The target is a type II toxin-antitoxin system RelE/ParE family toxin from Thermoproteota.

Target sequence: MNTFNIKVKRRAFRALERLPRDYRLRVLEVLDELSINPIPFREYDLKKLKGYEDTFRIRIGDIRIVYTIDWDARNITVHYVGHRERAY

Starting binder: MDTNFKILKAAFLYFILRLKNGKKDPKDELKEVLKGYKKISKEEKEKSAEILKRYLKELKKYKNYKISEEVKKILEEIEKLFKEVIKEEQ

In silico complex, binder last:
């Protein structure tokens, strides 16, 4: 079974590095799940973002993960990791 | 059991992400991978041989990265441990 490649944009990666270890592990666990199941609506609080192509938000407590799926390339690009005060 | 494997997978992904983002010596991340792997039961390791094969392939992509001798030693240990399980699966 083919998996998706996880790409994390630099700003999102810096935010991930700044998270407390327990939160960082939770986010990483979600990202790993995305490589196998890119729309894990049964496992997580997931919402499709209207106005954006193939873009989703997952909520983990106060942390939001915003990502876009490229189905053809089998890439997932993580745009945002952080609290809800940002654009997403 | 599943919890230890989830931690291993997270640590491995973080190691890869650190390398991709220009962190040239992510030894602490590799130490976490190694520690996590040693806590996983032999039965769970054997069930996960396909995941370990993927990790070995992924590690090969980064052989050309500039990394310290300490990191190379940890990588070699991890590769040896993963190969032991994969060989037992035949």
């Amino acid at each position: 079974m083919n998996t998706f490649n996880i790409k994390v944009k630099r700003r999102a990666f810096r935010a991930l590095e700044r998270l407390p270890r327990d939160y960082r592990l939770r986010v990483l666990e979600v990202l790993d799940e995305l490589s196998i199941n890119p729309i894990p609506f049964r496992e997580y609080d997931l919402k499709k973002l209207k106005g954006y192509e193939d873009t989703f938000r997952i909520r983990i407590g106060d942390i939001r993960i915003v990502y876009t799926i490229d189905w053809d390339a089998r890439n997932i690009t993580v745009h945002y990791v952080g609290h809800r005060e940002r654009a997403y | 059991m599943d919890t230890n494997f989830k931690i291993l997978k997270a640590a491995f992904l973080y190691f890869i992400l650190r390398l991709k983002n220009g962190k040239k010596d992510p030894k602490d991340e590799l130490k976490e991978v190694l520690k996590g792997y040693k806590k996983i039961s032999k039965e769970e390791k054997e069930k996960s041989a396909e995941i370990l094969k993927r990790y070995l392939k992924e590690l090969k992509k980064y052989k050309n990265y500039k990394i310290s001798e300490e990191v190379k030693k940890i990588l070699e240990e991890i590769e040896k441990l993963f190969k032991e399980v994969i060989k037992e699966e035949q």

All structures and binding effects described here are computed predictions, not laboratory measurements.

## Trial 1

Q: What do K9H, L17M and N21L in the binder's first helix do?

A: They are predicted to destabilize the complex greatly. Originally, K9 forms a salt bridge with target D32, L17 packs against target V8 and F13, and N21 also meets F13. Mostly uncharged histidine would struggle to keep that bridge, but the mutant cannot be placed reliably, so the cause is uncertain. The starting design remains the template.

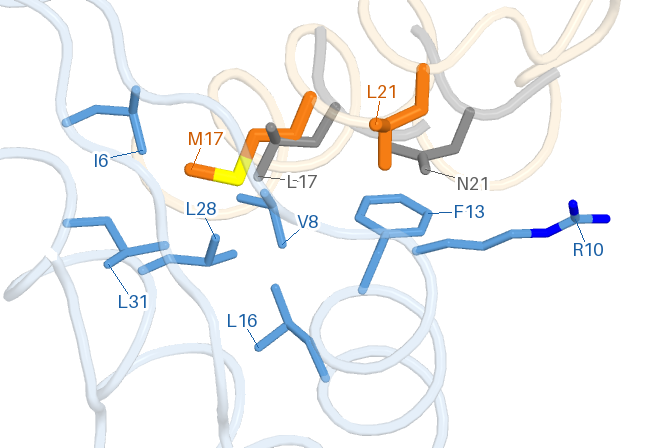
L17M and N21L near target V8, F13 and L28, with old side chains gray, new ones orange and target residues blue. Here and below, any dashes link polar atoms that lie close in one sampled model; the description keeps to bonds found in a majority of the models.

## Trial 2

Q: How does R18K, in helix 1, fare?

A: It is predicted to stabilize the complex and enters the template. Like arginine, lysine lies against target F13 and pairs its positive charge with target E17. These matching contacts do not explain the gain.

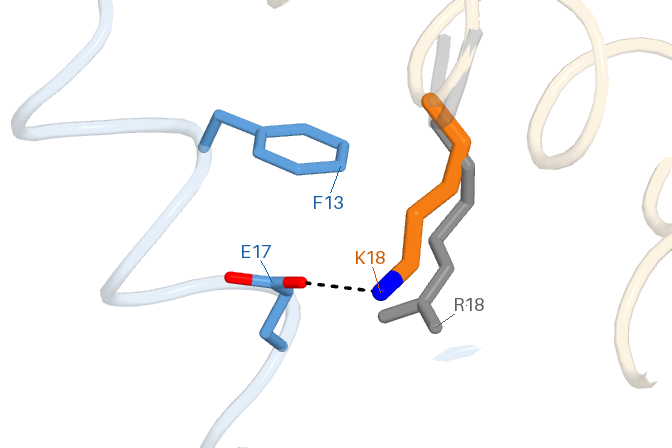
R18K with target F13 and E17.

## Trial 3

Q: What follows from L13T and N21Q in helix 1?

A: The prediction is a more stable complex, and both are carried forward. The smaller T13 still touches target L28 but gives up target L31 and D32. Q21 keeps the packing on target F13 and adds a hydrogen bond to the backbone of target V8.

Elsewhere, binder A10 meets target L25, and binder R54 engages target D32 and I36, while binder Y14 loses target L16 and E17. Threonine may leave room for R54 to reach D32, though neither mutation is tested alone.

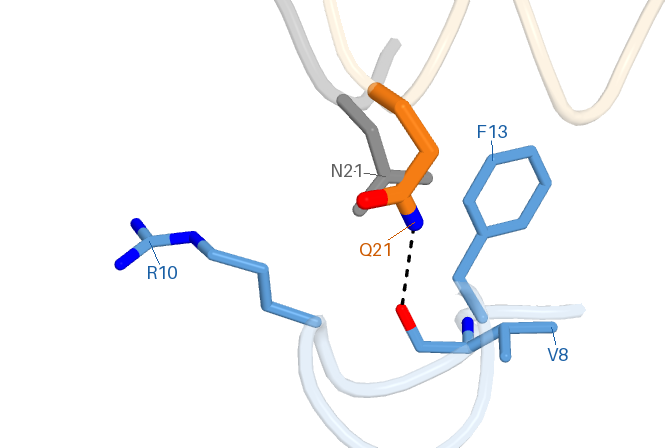
N21Q with target V8, R10 and F13.

## Trial 4

Q: What happens with Y14I in helix 1, plus R54W and Y55V in helix 3?

A: A large predicted destabilization results, so the template stands. Y14 had rested on target F13, R24 and L28, while R54 formed a salt bridge and Y55 a hydrogen bond with target D32. The replacements cannot supply the ring at 14 or the charge and hydroxyl in helix 3. Any of these losses could matter, as no dependable binding arrangement emerges.

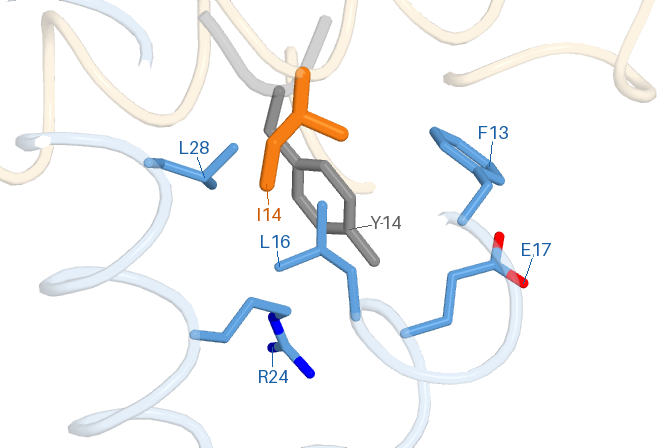
Y14I with target F13, R24 and L28.

## Trial 5

Q: What about the binder mutations Y14M, Q21G and R54L?

A: This set is predicted to destabilize the complex severely and is dropped. Its placement is too uncertain to read contacts from. Methionine lacks the ring that covered target F13, glycine has no amide side chain for the target V8 backbone, and leucine has no charge for target D32.

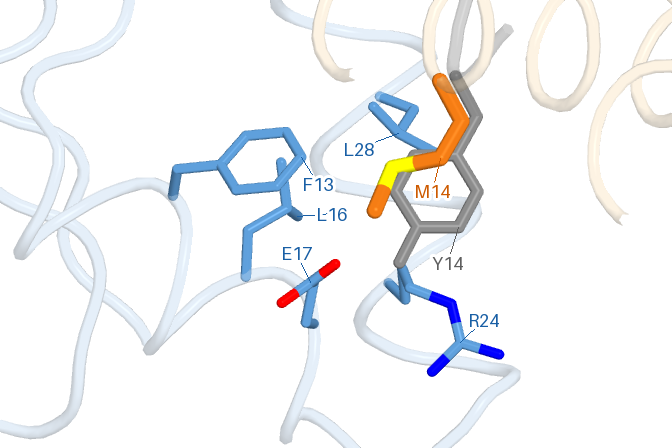
Y14M with target F13, R24 and L28.

## Trial 6

Q: Does K57E, in helix 3, make a difference?

A: Predicted stability is essentially unchanged, and the template keeps K57. Either side chain only grazes target M1, which probably explains why reversing the charge matters little.

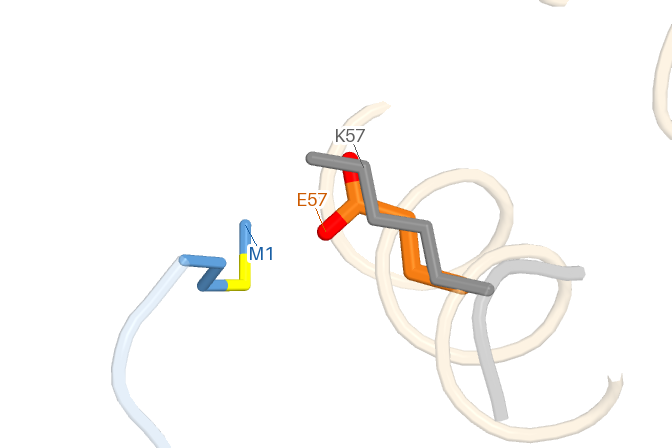
K57E with target M1.

## Trial 7

Q: How do K23E, in the loop after helix 1, and L59V, in helix 3, fare?

A: The complex is predicted to be about as stable as before, and neither is adopted. K23 only brushes target F13 and E17 in this template. E23 brings a like charge near E17, perhaps tolerated because a loop can flex. Position 59 has no lasting target contact either way.

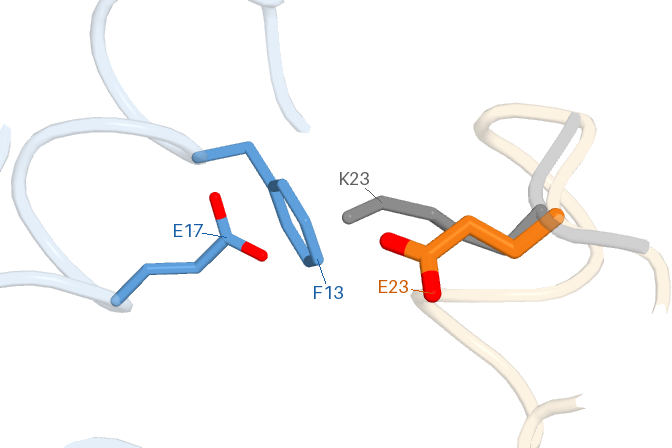
K23E with target F13 and E17.

## Trial 8

Q: What comes of the binder mutations Q21M and Y55N?

A: The pair is predicted to destabilize the complex sharply and is discarded. M21 still packs on target F13 but loses the hydrogen bond to the target V8 backbone. The shorter N55 no longer bonds to target D32.

Binder T13 and I51 now meet D32, but binder A10, T13 and R54 lose packing on target L25, L28 and I36, respectively. The missing hydrogen bonds plausibly let the binder shift.

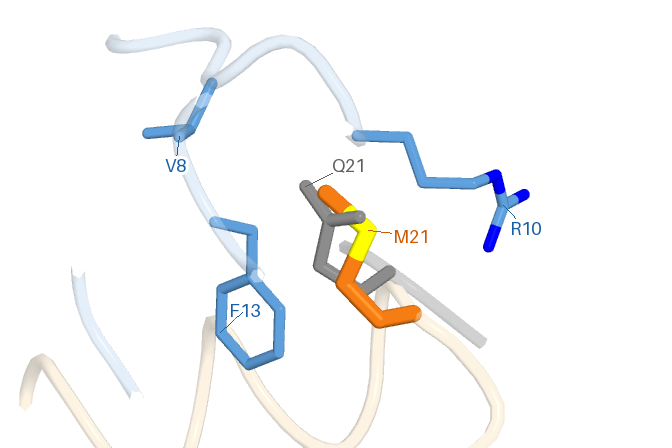
Q21M with target V8, R10 and F13.

## Trial 9

Q: What does K80E do in helix 4?

A: It leaves predicted stability about level and is not kept. Neither residue holds a contact with the target. Binder R54 gains a hydrogen bond to target S35, without evident benefit.

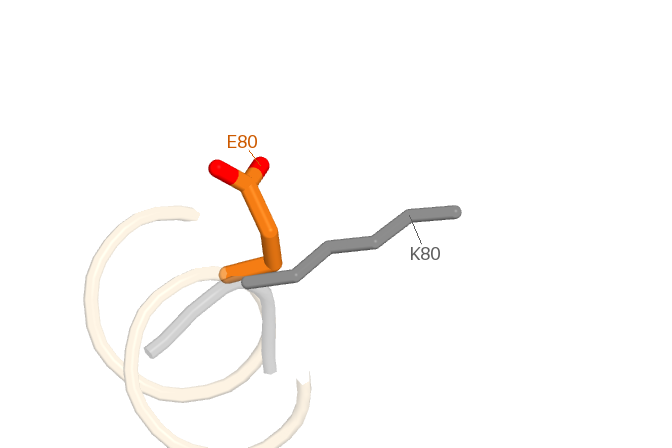
K80E, with no target residue close enough to draw.

## Trial 10

Q: What is the effect of A11M and K20Q in helix 1, with K35E in helix 2?

A: Together they are predicted to stabilize the complex, and all three join the template. M11 lightly reaches target R21, L25 and L28, where alanine had no consistent contact. Q20 keeps lysine's hydrogen bond to the target I6 backbone but loses the one to target N5. Position 35 stays off the interface.

Binder K61 now bonds to N5, and binder R54 to target S35. Replacing K20 may free N5 for K61, but no single mutation can be credited.

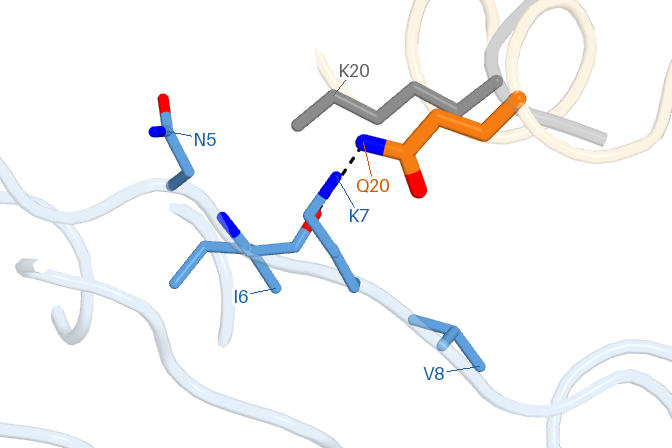
K20Q with target N5, I6, K7 and V8.

## Trial 11

Q: How does helix 1 respond to A10S, T13L and Q21N?

A: The complex is predicted to lose stability, so the template is retained. The more polar S10 keeps target L28 but loses target L25. L13 regains target L31 and D32, while binder R54 loses its bonds to target D32 and S35, again suggesting that leucine crowds it out.

N21 preserves the hydrogen bond to target V8, so that bond does not require glutamine. Binder Q20, however, lets go of target I6.

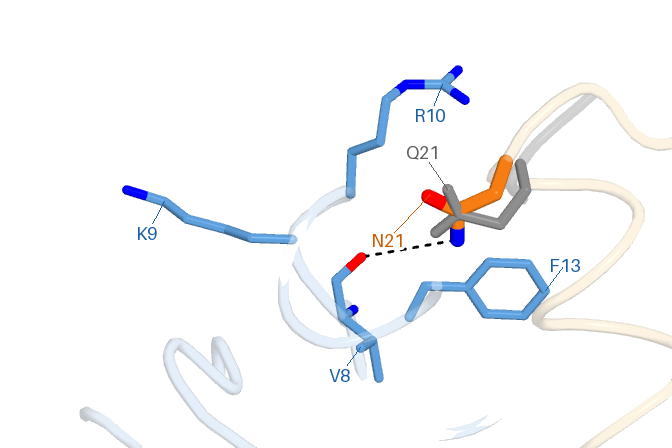
Q21N with target V8, R10 and F13.

## Trial 12

Q: What do L17M, K18I and K23R do around the end of helix 1?

A: They are predicted to destabilize the complex and are left out. M17 extends its packing from target V8 and F13 to L28 and L31, and I18 touches F13 as lysine did. R23 meets target R10, bringing positive charges together.

Binder K24 gains a salt bridge to target E17, and binder T13 bonds to target D32 while binder Y55 ceases to. Repulsion or the loss of Y55's bond may outweigh the gains.

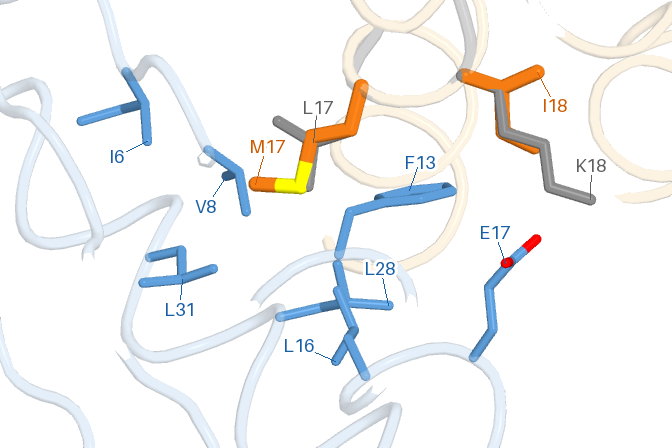
L17M and K18I with target V8, F13, L28 and L31.

## Trial 13

Q: What is the result of I74V in helix 4?

A: Predicted stability falls, and I74 stays. Neither residue steadily touches the target, and binder R54 merely adds a contact with target T3. The interface offers no explanation, though valine might loosen the binder's own packing.

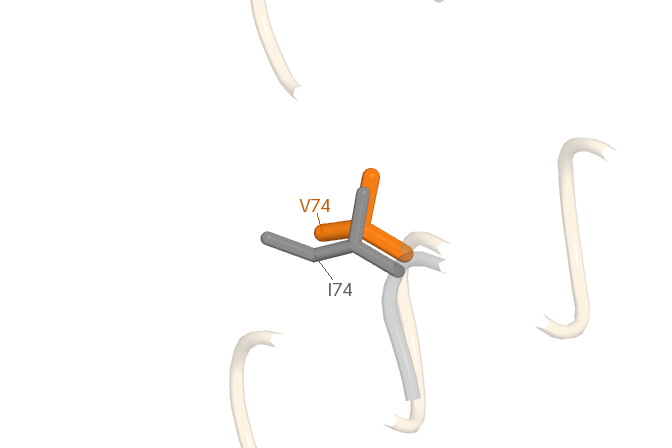
I74V, with no target residue close enough to draw.

## Trial 14

Q: And L52I in helix 3, with I86V in helix 4?

A: Strong destabilization of the complex is predicted, and neither is kept. Both positions lack stable target contacts before and after. Yet binder R54, Y55 and K61 lose their hydrogen bonds to target S35, D32 and N5, respectively. Altered packing within the binder may displace helix 3.

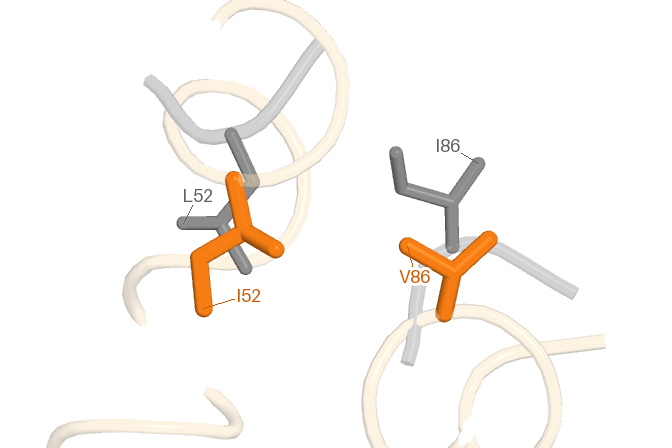
L52I and I86V, with no target residue close enough to draw.

## Trial 15

Q: How do I7A and Y14F in helix 1 fare with K61S in helix 3?

A: They are predicted to destabilize the complex greatly, leaving the template as it is. Position 7 trades a faint contact with target R21 for one with target E29. F14 keeps tyrosine's contacts and adds target L16 and E17.

The short S61 loses target N5, however, and binder R54 parts from target D32, S35 and I36. Weaker anchoring of helix 3 is a plausible cause, and Y14F cannot be judged separately.

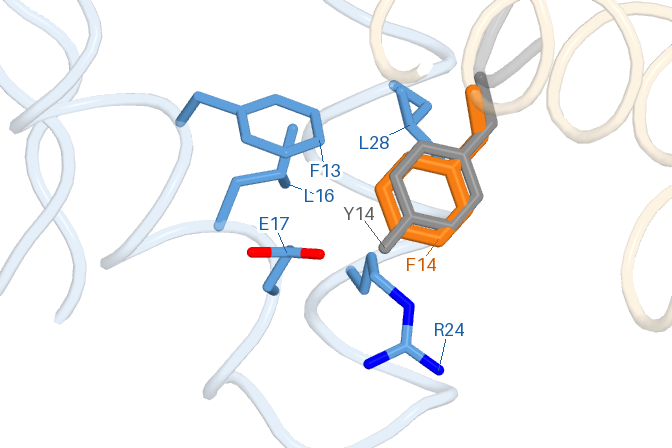
Y14F with target F13, L16, E17, R24 and L28.

## Trial 16

Q: What does I7L do by itself in helix 1?

A: It is predicted to destabilize the complex and is not adopted. Isoleucine only skims target R21, whereas leucine packs against target L25. That seemingly suitable hydrophobic contact leaves the decline unexplained.

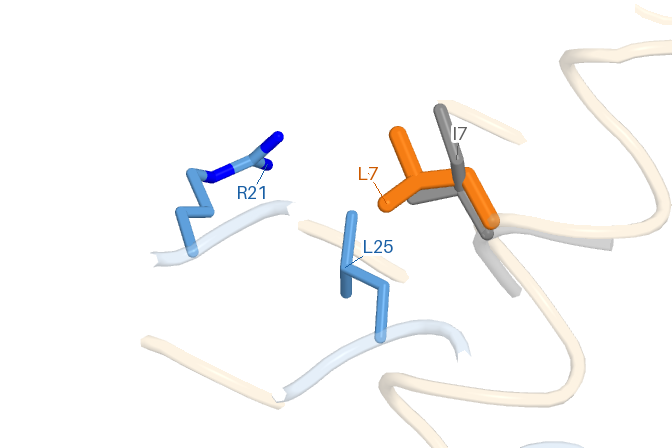
I7L with target R21 and L25.

## Trial 17

Q: What follows from L8M in helix 1 and E76K in helix 4?

A: No appreciable change in stability is predicted, and the template holds. Neither position engages the target consistently, before or after.

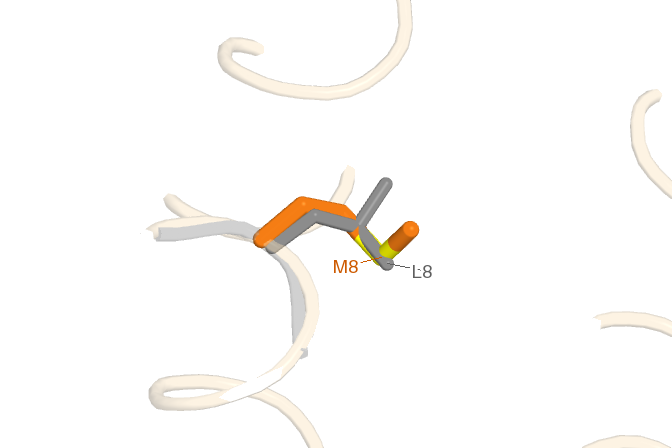
L8M, with no target residue close enough to draw.

## The overall best design

The best design comes from trial 10 and carries A11M, L13T, R18K, K20Q, N21Q and K35E. Its complex is confidently modelled and predicted to be far more stable than the starting one.

Final binder: MDTNFKILKAMFTYFILKLQQGKKDPKDELKEVLEGYKKISKEEKEKSAEILKRYLKELKKYKNYKISEEVKKILEEIEKLFKEVIKEEQ

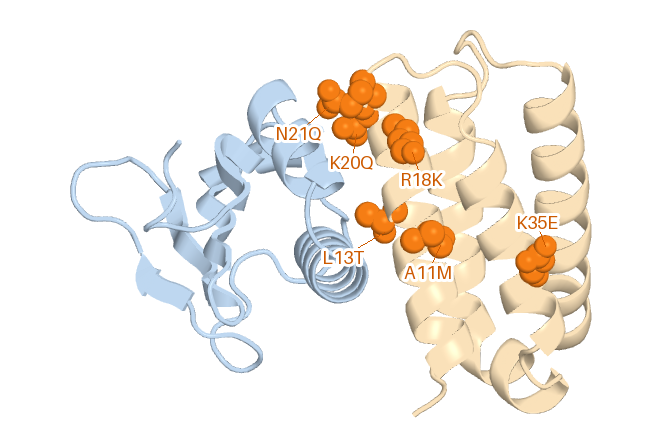
The whole final complex, with the target pale blue, the binder pale orange and side chains that differ from the start as orange spheres.

## What this target wants

The predictions favor a first helix that covers the target's hydrophobic patch of V8, F13, L25 and L28. The binder uses small A10 and T13, aromatic Y14, aliphatic L17 and the long side chain of K18. Amides at binder positions 20 and 21 suit the backbone of target I6 and V8.

Around this patch, the predictions favor polar anchors. Acidic binder E32 pairs with target R21. In helix 3, positively charged R54 meets target D32, S35 and I36, the Y55 hydroxyl bonds to D32, and the long K61 reaches target N5.

They disfavor mutation sets that strip these anchors, restore leucine at binder position 13 or put arginine near target R10, although these effects are not isolated. Conservative swaps also need caution, as I7L, I74V and the L52I/I86V pair are all predicted to destabilize the complex.